The starting design is an antibody Fv that sits across a helix of small ribosomal subunit protein uS10 and the loop and strands beside it. All structures and outcomes here are computed, and none is measured.

Target: MAGQKIRIRLKAYDHEAIDASARKIVETVTRTGARVVGPVPLPTEKNVYCVIRSPHKYKDSREHFEMRTHKRLIDILDPTPKTVDALMRIDLPASVDVNIQ

Starting design: VH: DVQLQESGPSLVKPSQTLSLTCSVTGDSVEKGINSWIRKFPGNRLEYMGYVKGSGRTSYNPSLKSRISITRDTSKNQYYLDLNSVTTEDTATYYCANNLDLYWGQGTLVTVSA VL: DIVLTQSPATLSVTPGNSVSLSCRASQSIVLSGHWYQQKSHESPRLLIKYVTTRQSGIPSRFSGSGSGTDFTLSINSVETEDFGMYFCQQLSFNLSTFGGGTKLEIK

Modelled complex:
Amino acid sequence: MAGQKIRIRLKAYDHEAIDASARKIVETVTRTGARVVGPVPLPTEKNVYCVIRSPHKYKDSREHFEMRTHKRLIDILDPTPKTVDALMRIDLPASVDVNIQ
Amino acid sequence: DVQLQESGPSLVKPSQTLSLTCSVTGDSVEKGINSWIRKFPGNRLEYMGYVKGSGRTSYNPSLKSRISITRDTSKNQYYLDLNSVTTEDTATYYCANNLDLYWGQGTLVTVSA
Amino acid sequence: DIVLTQSPATLSVTPGNSVSLSCRASQSIVLSGHWYQQKSHESPRLLIKYVTTRQSGIPSRFSGSGSGTDFTLSINSVETEDFGMYFCQQLSFNLSTFGGGTKLEIK
């Protein structure tokens, strides 16, 4: 087989969930004999939002809160049919967005 | 031996919800990729979507506003709900499982007044 | 999403001859291509999984090949039982899609 590569991009707001998901992918793929590169953290996306809080709790002030999108990249080298089957069957939490290319 | 069997009504009126059940034996809905696929008159196949044991779903964008796929792992069943049907939803509906290795026999659903 | 284009739409062949059915993907796919046969009034039957792997019980005259965006189902010495519809499928983590089908018919 040609030296093909599968690239997996993970996104989540919960860094513990994304890291657990990345570990599950790496462990699963490694058991099939394919080589794994990563997980590599990609730059975290940060969005800051301004909301008006209840005056009862926060007098006269607006609160800022932020949403951080954590990202991980995993490359799988020389995947086999067994590798692809295992990847398709992995059941990750819905809070982790998975893109496989 | 893995067997999938579709059940539900064969006739649905326009604007109603089409509801189907897939009963699975010989394999586990909890550990599976549990999909719905339909075949239109004219032999075109359309992948509708799937549900995994966790409840994670993926839906065909063309159906996204109208489709719901759910499961009950204790009954080893999964379900299709398609809202606001029209005559264009007339098709043979299949459940399939295990990366579409196993298919049910299919059930024809006609949408007609 | 990945669009699969099958060609030709209809392929006429005399039994005993060999044919190739084409499936082209709008994006590169890695090992996640499947081929199905569907005869009238039957559920689809898996022939080839993961581009090249013949499913158990499928005759050796069926073979799959290809990579990237171009995939082929080959039938060596077509038999009368082989006539019917053939579909390619790609499986992605998010959504699977099917090709439009090729009808294999007797010449």

Numbering runs sequentially along each chain. On the target helix, light L31 and Y50 cover P81 and V84, heavy I33 and L99 meet M88, and light Y50 and heavy N98 hydrogen-bond to D85 and R89, respectively. Heavy K52, S54 and R56 hydrogen-bond along the following loop, while light V30 and F93 reach the strands. Each trial is compared with the baseline, the best design so far, initially this one.

## Trial 1

What do heavy L99->F in CDR-H3 and light F93->L in CDR-L3 do together?

Result: The modelled interface deteriorates, and neither is kept. Heavy F99 lies against target R89, giving up leucine's contacts with D85 and M88. Light L93 retains target L87 and I100 and adds I6 and M88, but loses V98. Either reshaped hydrophobic contact could be responsible.

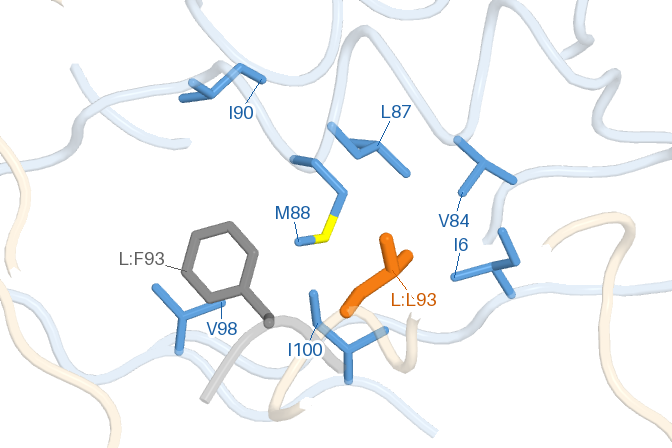
Light F93->L near target L87, V98 and I100, with the old side chain gray, the new one orange and target residues blue. Each close-up shows one of several predicted models, with close polar atoms joined by dashes; the text counts only contacts that most of the models share.

## Trial 2

What happens with heavy L99->N and, in CDR-L3, light L91->G?

Result: Predicted binding is about unchanged, so the baseline stays. Polar heavy N99 only grazes target D85 and M88, and light F93 loses target V98. Light G91, like the leucine, has little contact with target M88. The snug fit of heavy L99 appears dispensable here.

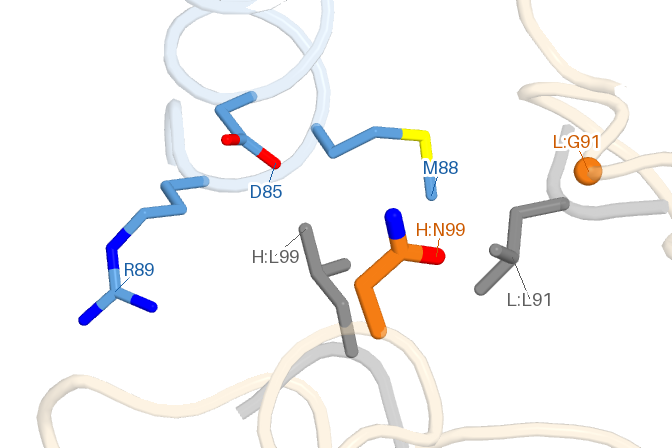
Heavy L99->N and light L91->G beside target D85, M88 and R89.

## Trial 3

How does the design take heavy I33->L in CDR-H1 with heavy N98->G in CDR-H3?

Result: The pair is predicted to be harmless but brings no gain, and is dropped. Heavy L33 loosens against target M88, glycine cannot make the side-chain hydrogen bond to target R89, and light Y50 loses target D85. The contacts do not explain why these losses cost so little.

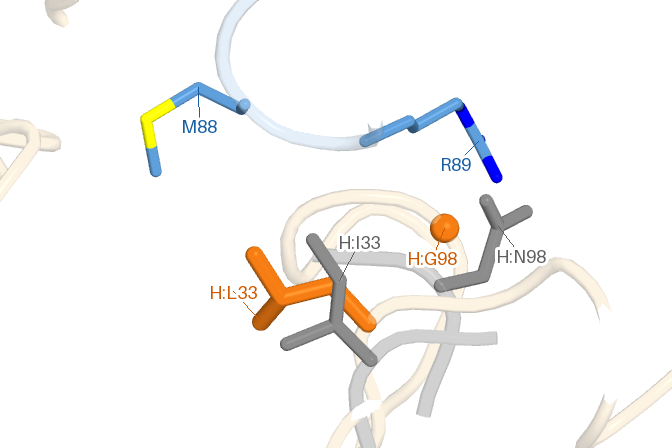
Heavy I33->L and N98->G with target M88 and R89.

## Trial 4

What comes of heavy G53->Y in CDR-H2 and light L91->Y?

Result: The model rates binding about as likely as before, and the baseline holds. Heavy Y53 only brushes target D91, as glycine does. Light Y91 settles against target M88, but light F93 loses target V98, so gain and loss may cancel.

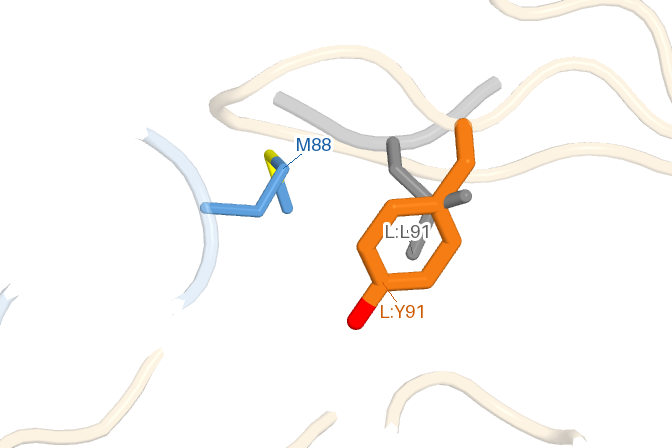
Light L91->Y next to target M88.

## Trial 5

What about heavy L99->I with light T53->A in CDR-L2?

Result: The modelled interface is no better or worse, and neither is adopted. Isoleucine, similar to leucine in size and hydrophobicity, keeps target D85 and M88 and adds R89. Light A53 gives up only a faint contact with target P81.

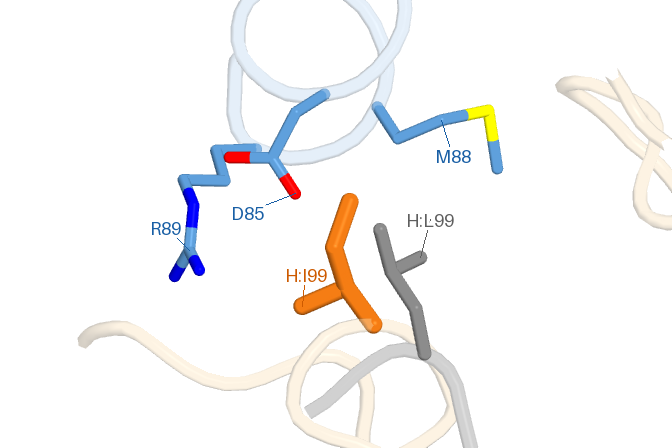
Heavy L99->I among target D85, M88 and R89.

## Trial 6

What follows from heavy G32->N in CDR-H1 and light L91->K?

Result: The pair is predicted to stabilize the complex, and both enter the baseline. Heavy position 32 has no lasting target contact before or after. Light K91 rests against target M88, which leucine only skims, plausibly using its long hydrocarbon stem.

Heavy S54 gains a hydrogen bond to the target L92 backbone. Light F93 trades target V98 for I6 and V84, while light V30 loses I6. Neither substitution can be credited alone, and tyrosine also reaches target M88 in trial 4 without a gain.

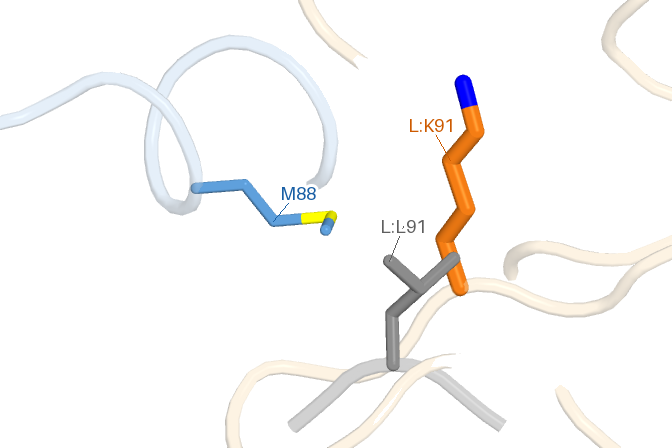
Light L91->K next to target M88.

## Trial 7

How do heavy L99->K and light N94->F in CDR-L3 fare?

Result: By the model, the design is far less likely to bind, and both are discarded. Heavy L99 lies against target M88 and R89 in this baseline, whereas lysine loses M88 and brings positive charge close to R89. Light F94 makes fuller contact with target I100, and heavy S54 loses its bond to target L92. Charge repulsion is a likely cause, though the phenylalanine may contribute.

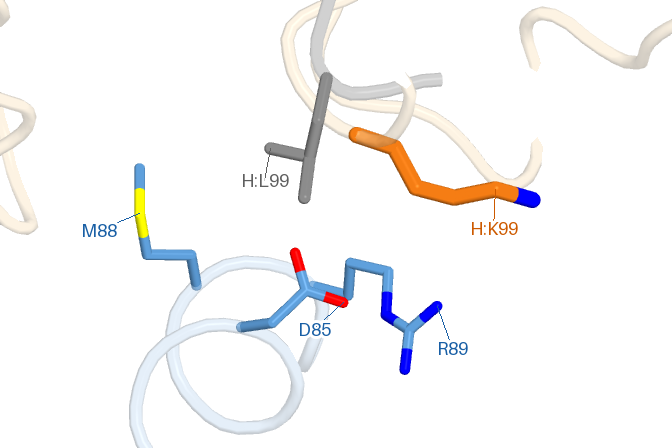
Heavy L99->K near target D85, M88 and R89.

## Trial 8

What is the effect of light S28->Q in CDR-L1 and light Y50->F in CDR-L2?

Result: Predicted stability hardly moves, and the baseline remains. Light Q28 just reaches target Q4. Without the hydroxyl, light F50 cannot hydrogen-bond to target D85, but it still covers P81 and D85 and adds V84. The ring probably matters more than that bond.

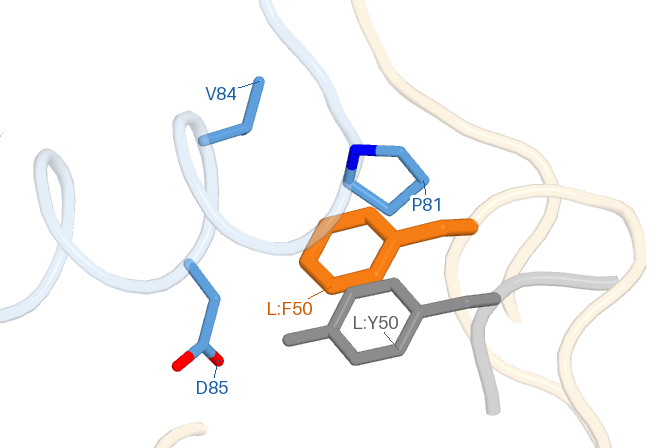
Light Y50->F against target P81, V84 and D85.

## Trial 9

What if heavy N98->P and L99->F are made side by side?

Result: They are predicted to destabilize the complex and are not kept. Proline loses the hydrogen bond to target R89, and phenylalanine shifts from target M88 and R89 to D85 and M88. Heavy S54 also loses target L92, and light K91 loses M88. Since glycine at heavy 98 is tolerated without that bond, proline's rigidity or phenylalanine's bulk seems the likelier cause.

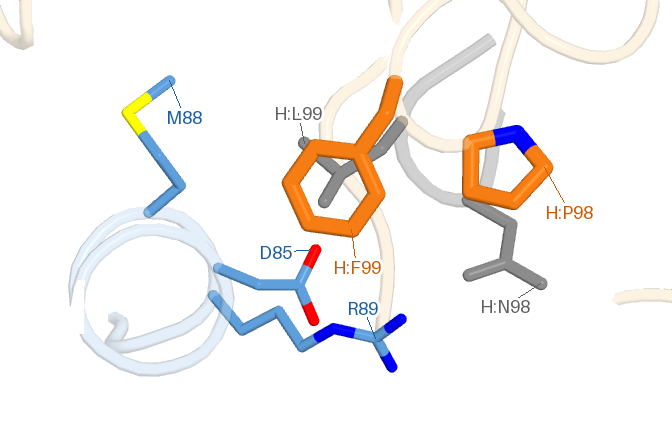
Heavy N98->P and L99->F by target D85, M88 and R89.

## Trial 10

What does light F93->Y do by itself?

Result: The modelled interface improves, and tyrosine joins the baseline. The ring keeps target M88 and I100, exchanges I6, V84 and L87 for V98, and gains a hydrogen bond to the I90 backbone. Light N94 now bonds to the target V98 backbone and light V30 regains target I6, although heavy S54 loses target L92 and light K91 loses M88.

This gain belongs to one substitution. The added hydroxyl probably anchors the ring to an available backbone group while preserving hydrophobic contact.

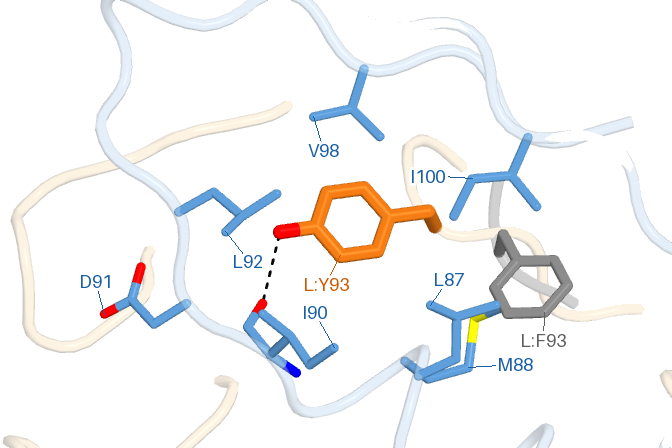
Light F93->Y among target M88, I90, V98 and I100.

## Trial 11

Where do heavy N98->D and light T53->V lead?

Result: The predicted effect is neutral, and neither is carried forward. Aspartate turns the hydrogen bond with target R89 into a salt bridge, and valine sits more closely on target P81 than threonine. The cost of taking water away from the charges may offset their attraction.

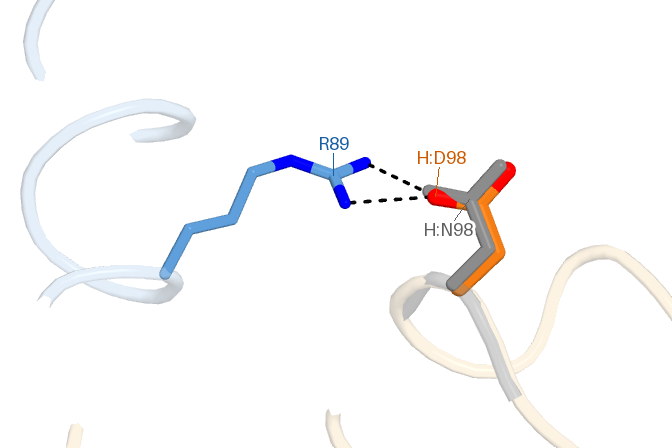
Heavy N98->D facing target R89.

## Trial 12

And heavy N98->E with light T53->Y?

Result: This combination is predicted to be harmful, so the baseline stands. Glutamate also forms a salt bridge with target R89, and tyrosine lies against target P81. Heavy I33 gains target M88, and light Y50 bonds to the target D85 backbone. These added contacts do not explain the decline, though the larger side chains may fit less comfortably than those in trial 11.

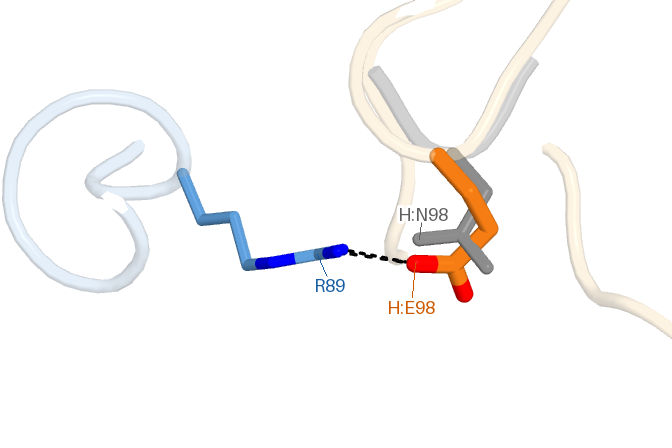
Heavy N98->E facing target R89.

## Trial 13

What changes with heavy K52->R in CDR-H2 and light T53->I?

Result: The model finds binding more likely, and both pass into the baseline. Like lysine, arginine hydrogen-bonds to the backbone of target M88 and I90 and lies against D91. Its broad, charged tip may suit those carbonyls better. Isoleucine firms up threonine's faint contact with target P81, but valine and tyrosine do so too without a gain. The credit cannot be divided.

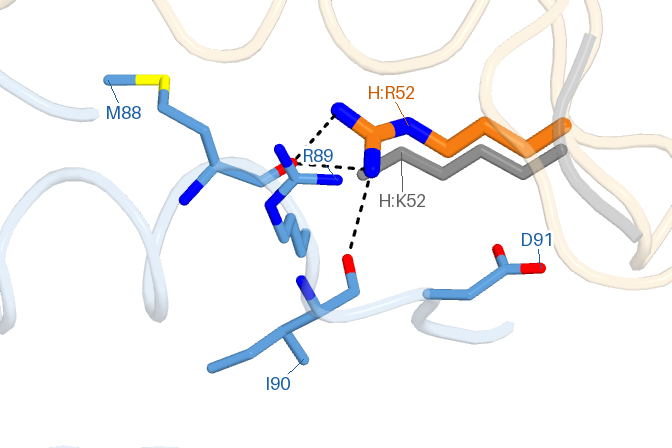
Heavy K52->R beside target M88, I90 and D91.

## Trial 14

What is the outcome of heavy I33->W with light N94->H?

Result: The modelled interface deteriorates, and both are left behind. Heavy I33 now touches target R89, while tryptophan instead lies against M88 and bonds to its backbone. Heavy R52 gains a bond to the target R89 backbone, and heavy R56 gains contact with target L92. Light H94, however, loses asparagine's bond to the target V98 backbone and makes no lasting contact. That loss, or tryptophan's bulk, may outweigh the additions.

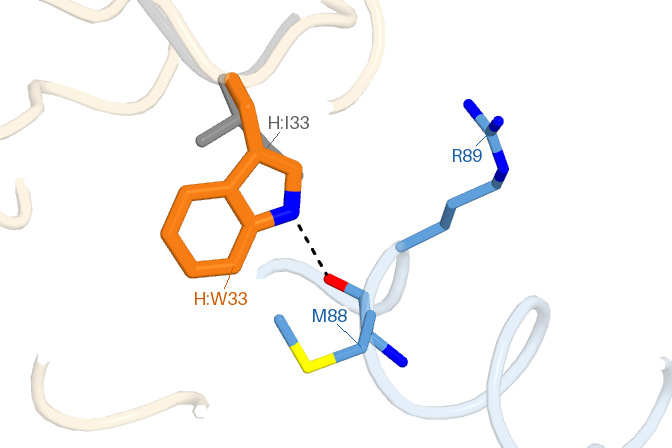
Heavy I33->W beside target M88 and R89.

## Trial 15

How does heavy T57->I in CDR-H2 combine with heavy N98->D?

Result: Predicted binding stays about level, and neither is retained. Heavy position 57 has no persistent target contact with either side chain. Aspartate again replaces the hydrogen bond to target R89 with a salt bridge, without evident benefit.

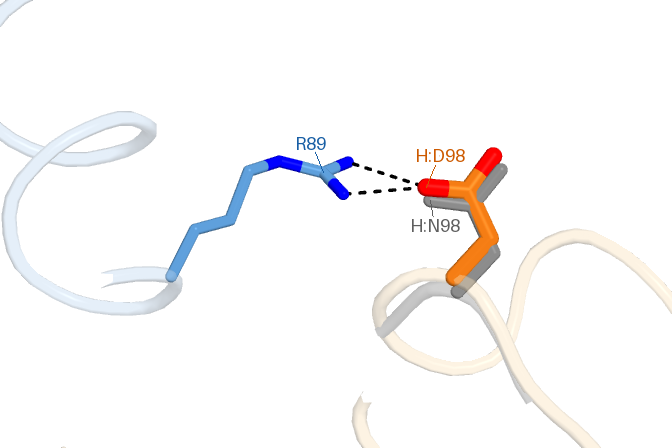
Heavy N98->D facing target R89.

## What the target wants

The overall best design comes from trial 13 and carries heavy G32->N and K52->R with light T53->I, L91->K and F93->Y. It is predicted to be far more likely to bind than the start, and its interface is modelled with confidence.

Final design: VH: DVQLQESGPSLVKPSQTLSLTCSVTGDSVEKNINSWIRKFPGNRLEYMGYVRGSGRTSYNPSLKSRISITRDTSKNQYYLDLNSVTTEDTATYYCANNLDLYWGQGTLVTVSA VL: DIVLTQSPATLSVTPGNSVSLSCRASQSIVLSGHWYQQKSHESPRLLIKYVTIRQSGIPSRFSGSGSGTDFTLSINSVETEDFGMYFCQQKSYNLSTFGGGTKLEIK

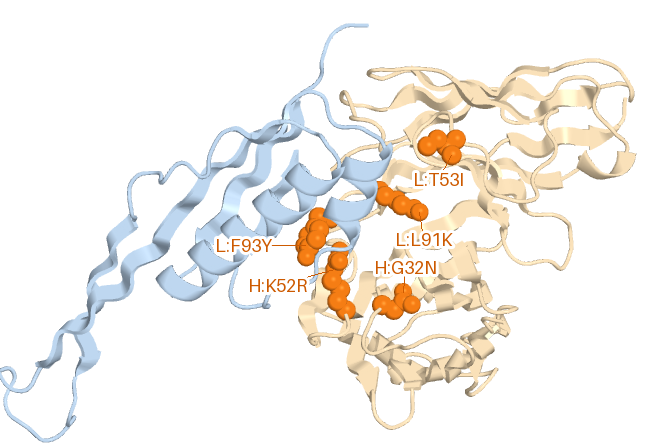
The whole final complex, with the target pale blue, the binder pale orange and side chains that differ from the start as orange spheres.

The predictions favor hydrophobic cover for the target helix and strands, with hydrogen bonds to exposed backbone. The clearest preference is tyrosine at light 93, which contacts target M88, V98 and I100 and bonds to I90. Beside it, light N94 bonds to target V98.

The favored design meets the target loop with polar heavy R52, S54 and R56, the serine bonding to target D91. Around target P81 and V84 it uses light L31, an aromatic ring at light 50 and isoleucine at light 53, while light V30 covers target I6. Heavy N32 and light K91 help as a pair in the model, for reasons that remain unclear.

Near target M88 and R89, the predictions favor moderate size: isoleucine or leucine at heavy 33 and 99, and asparagine or aspartate at heavy 98. They argue most strongly against lysine at heavy 99, close to target R89. Other choices to avoid are rings at heavy 33, heavy 99, light 53 or light 94, proline or glutamate at heavy 98, and leucine at light 93. Each of these, the lysine included, is seen only alongside another substitution, so the individual blame is uncertain.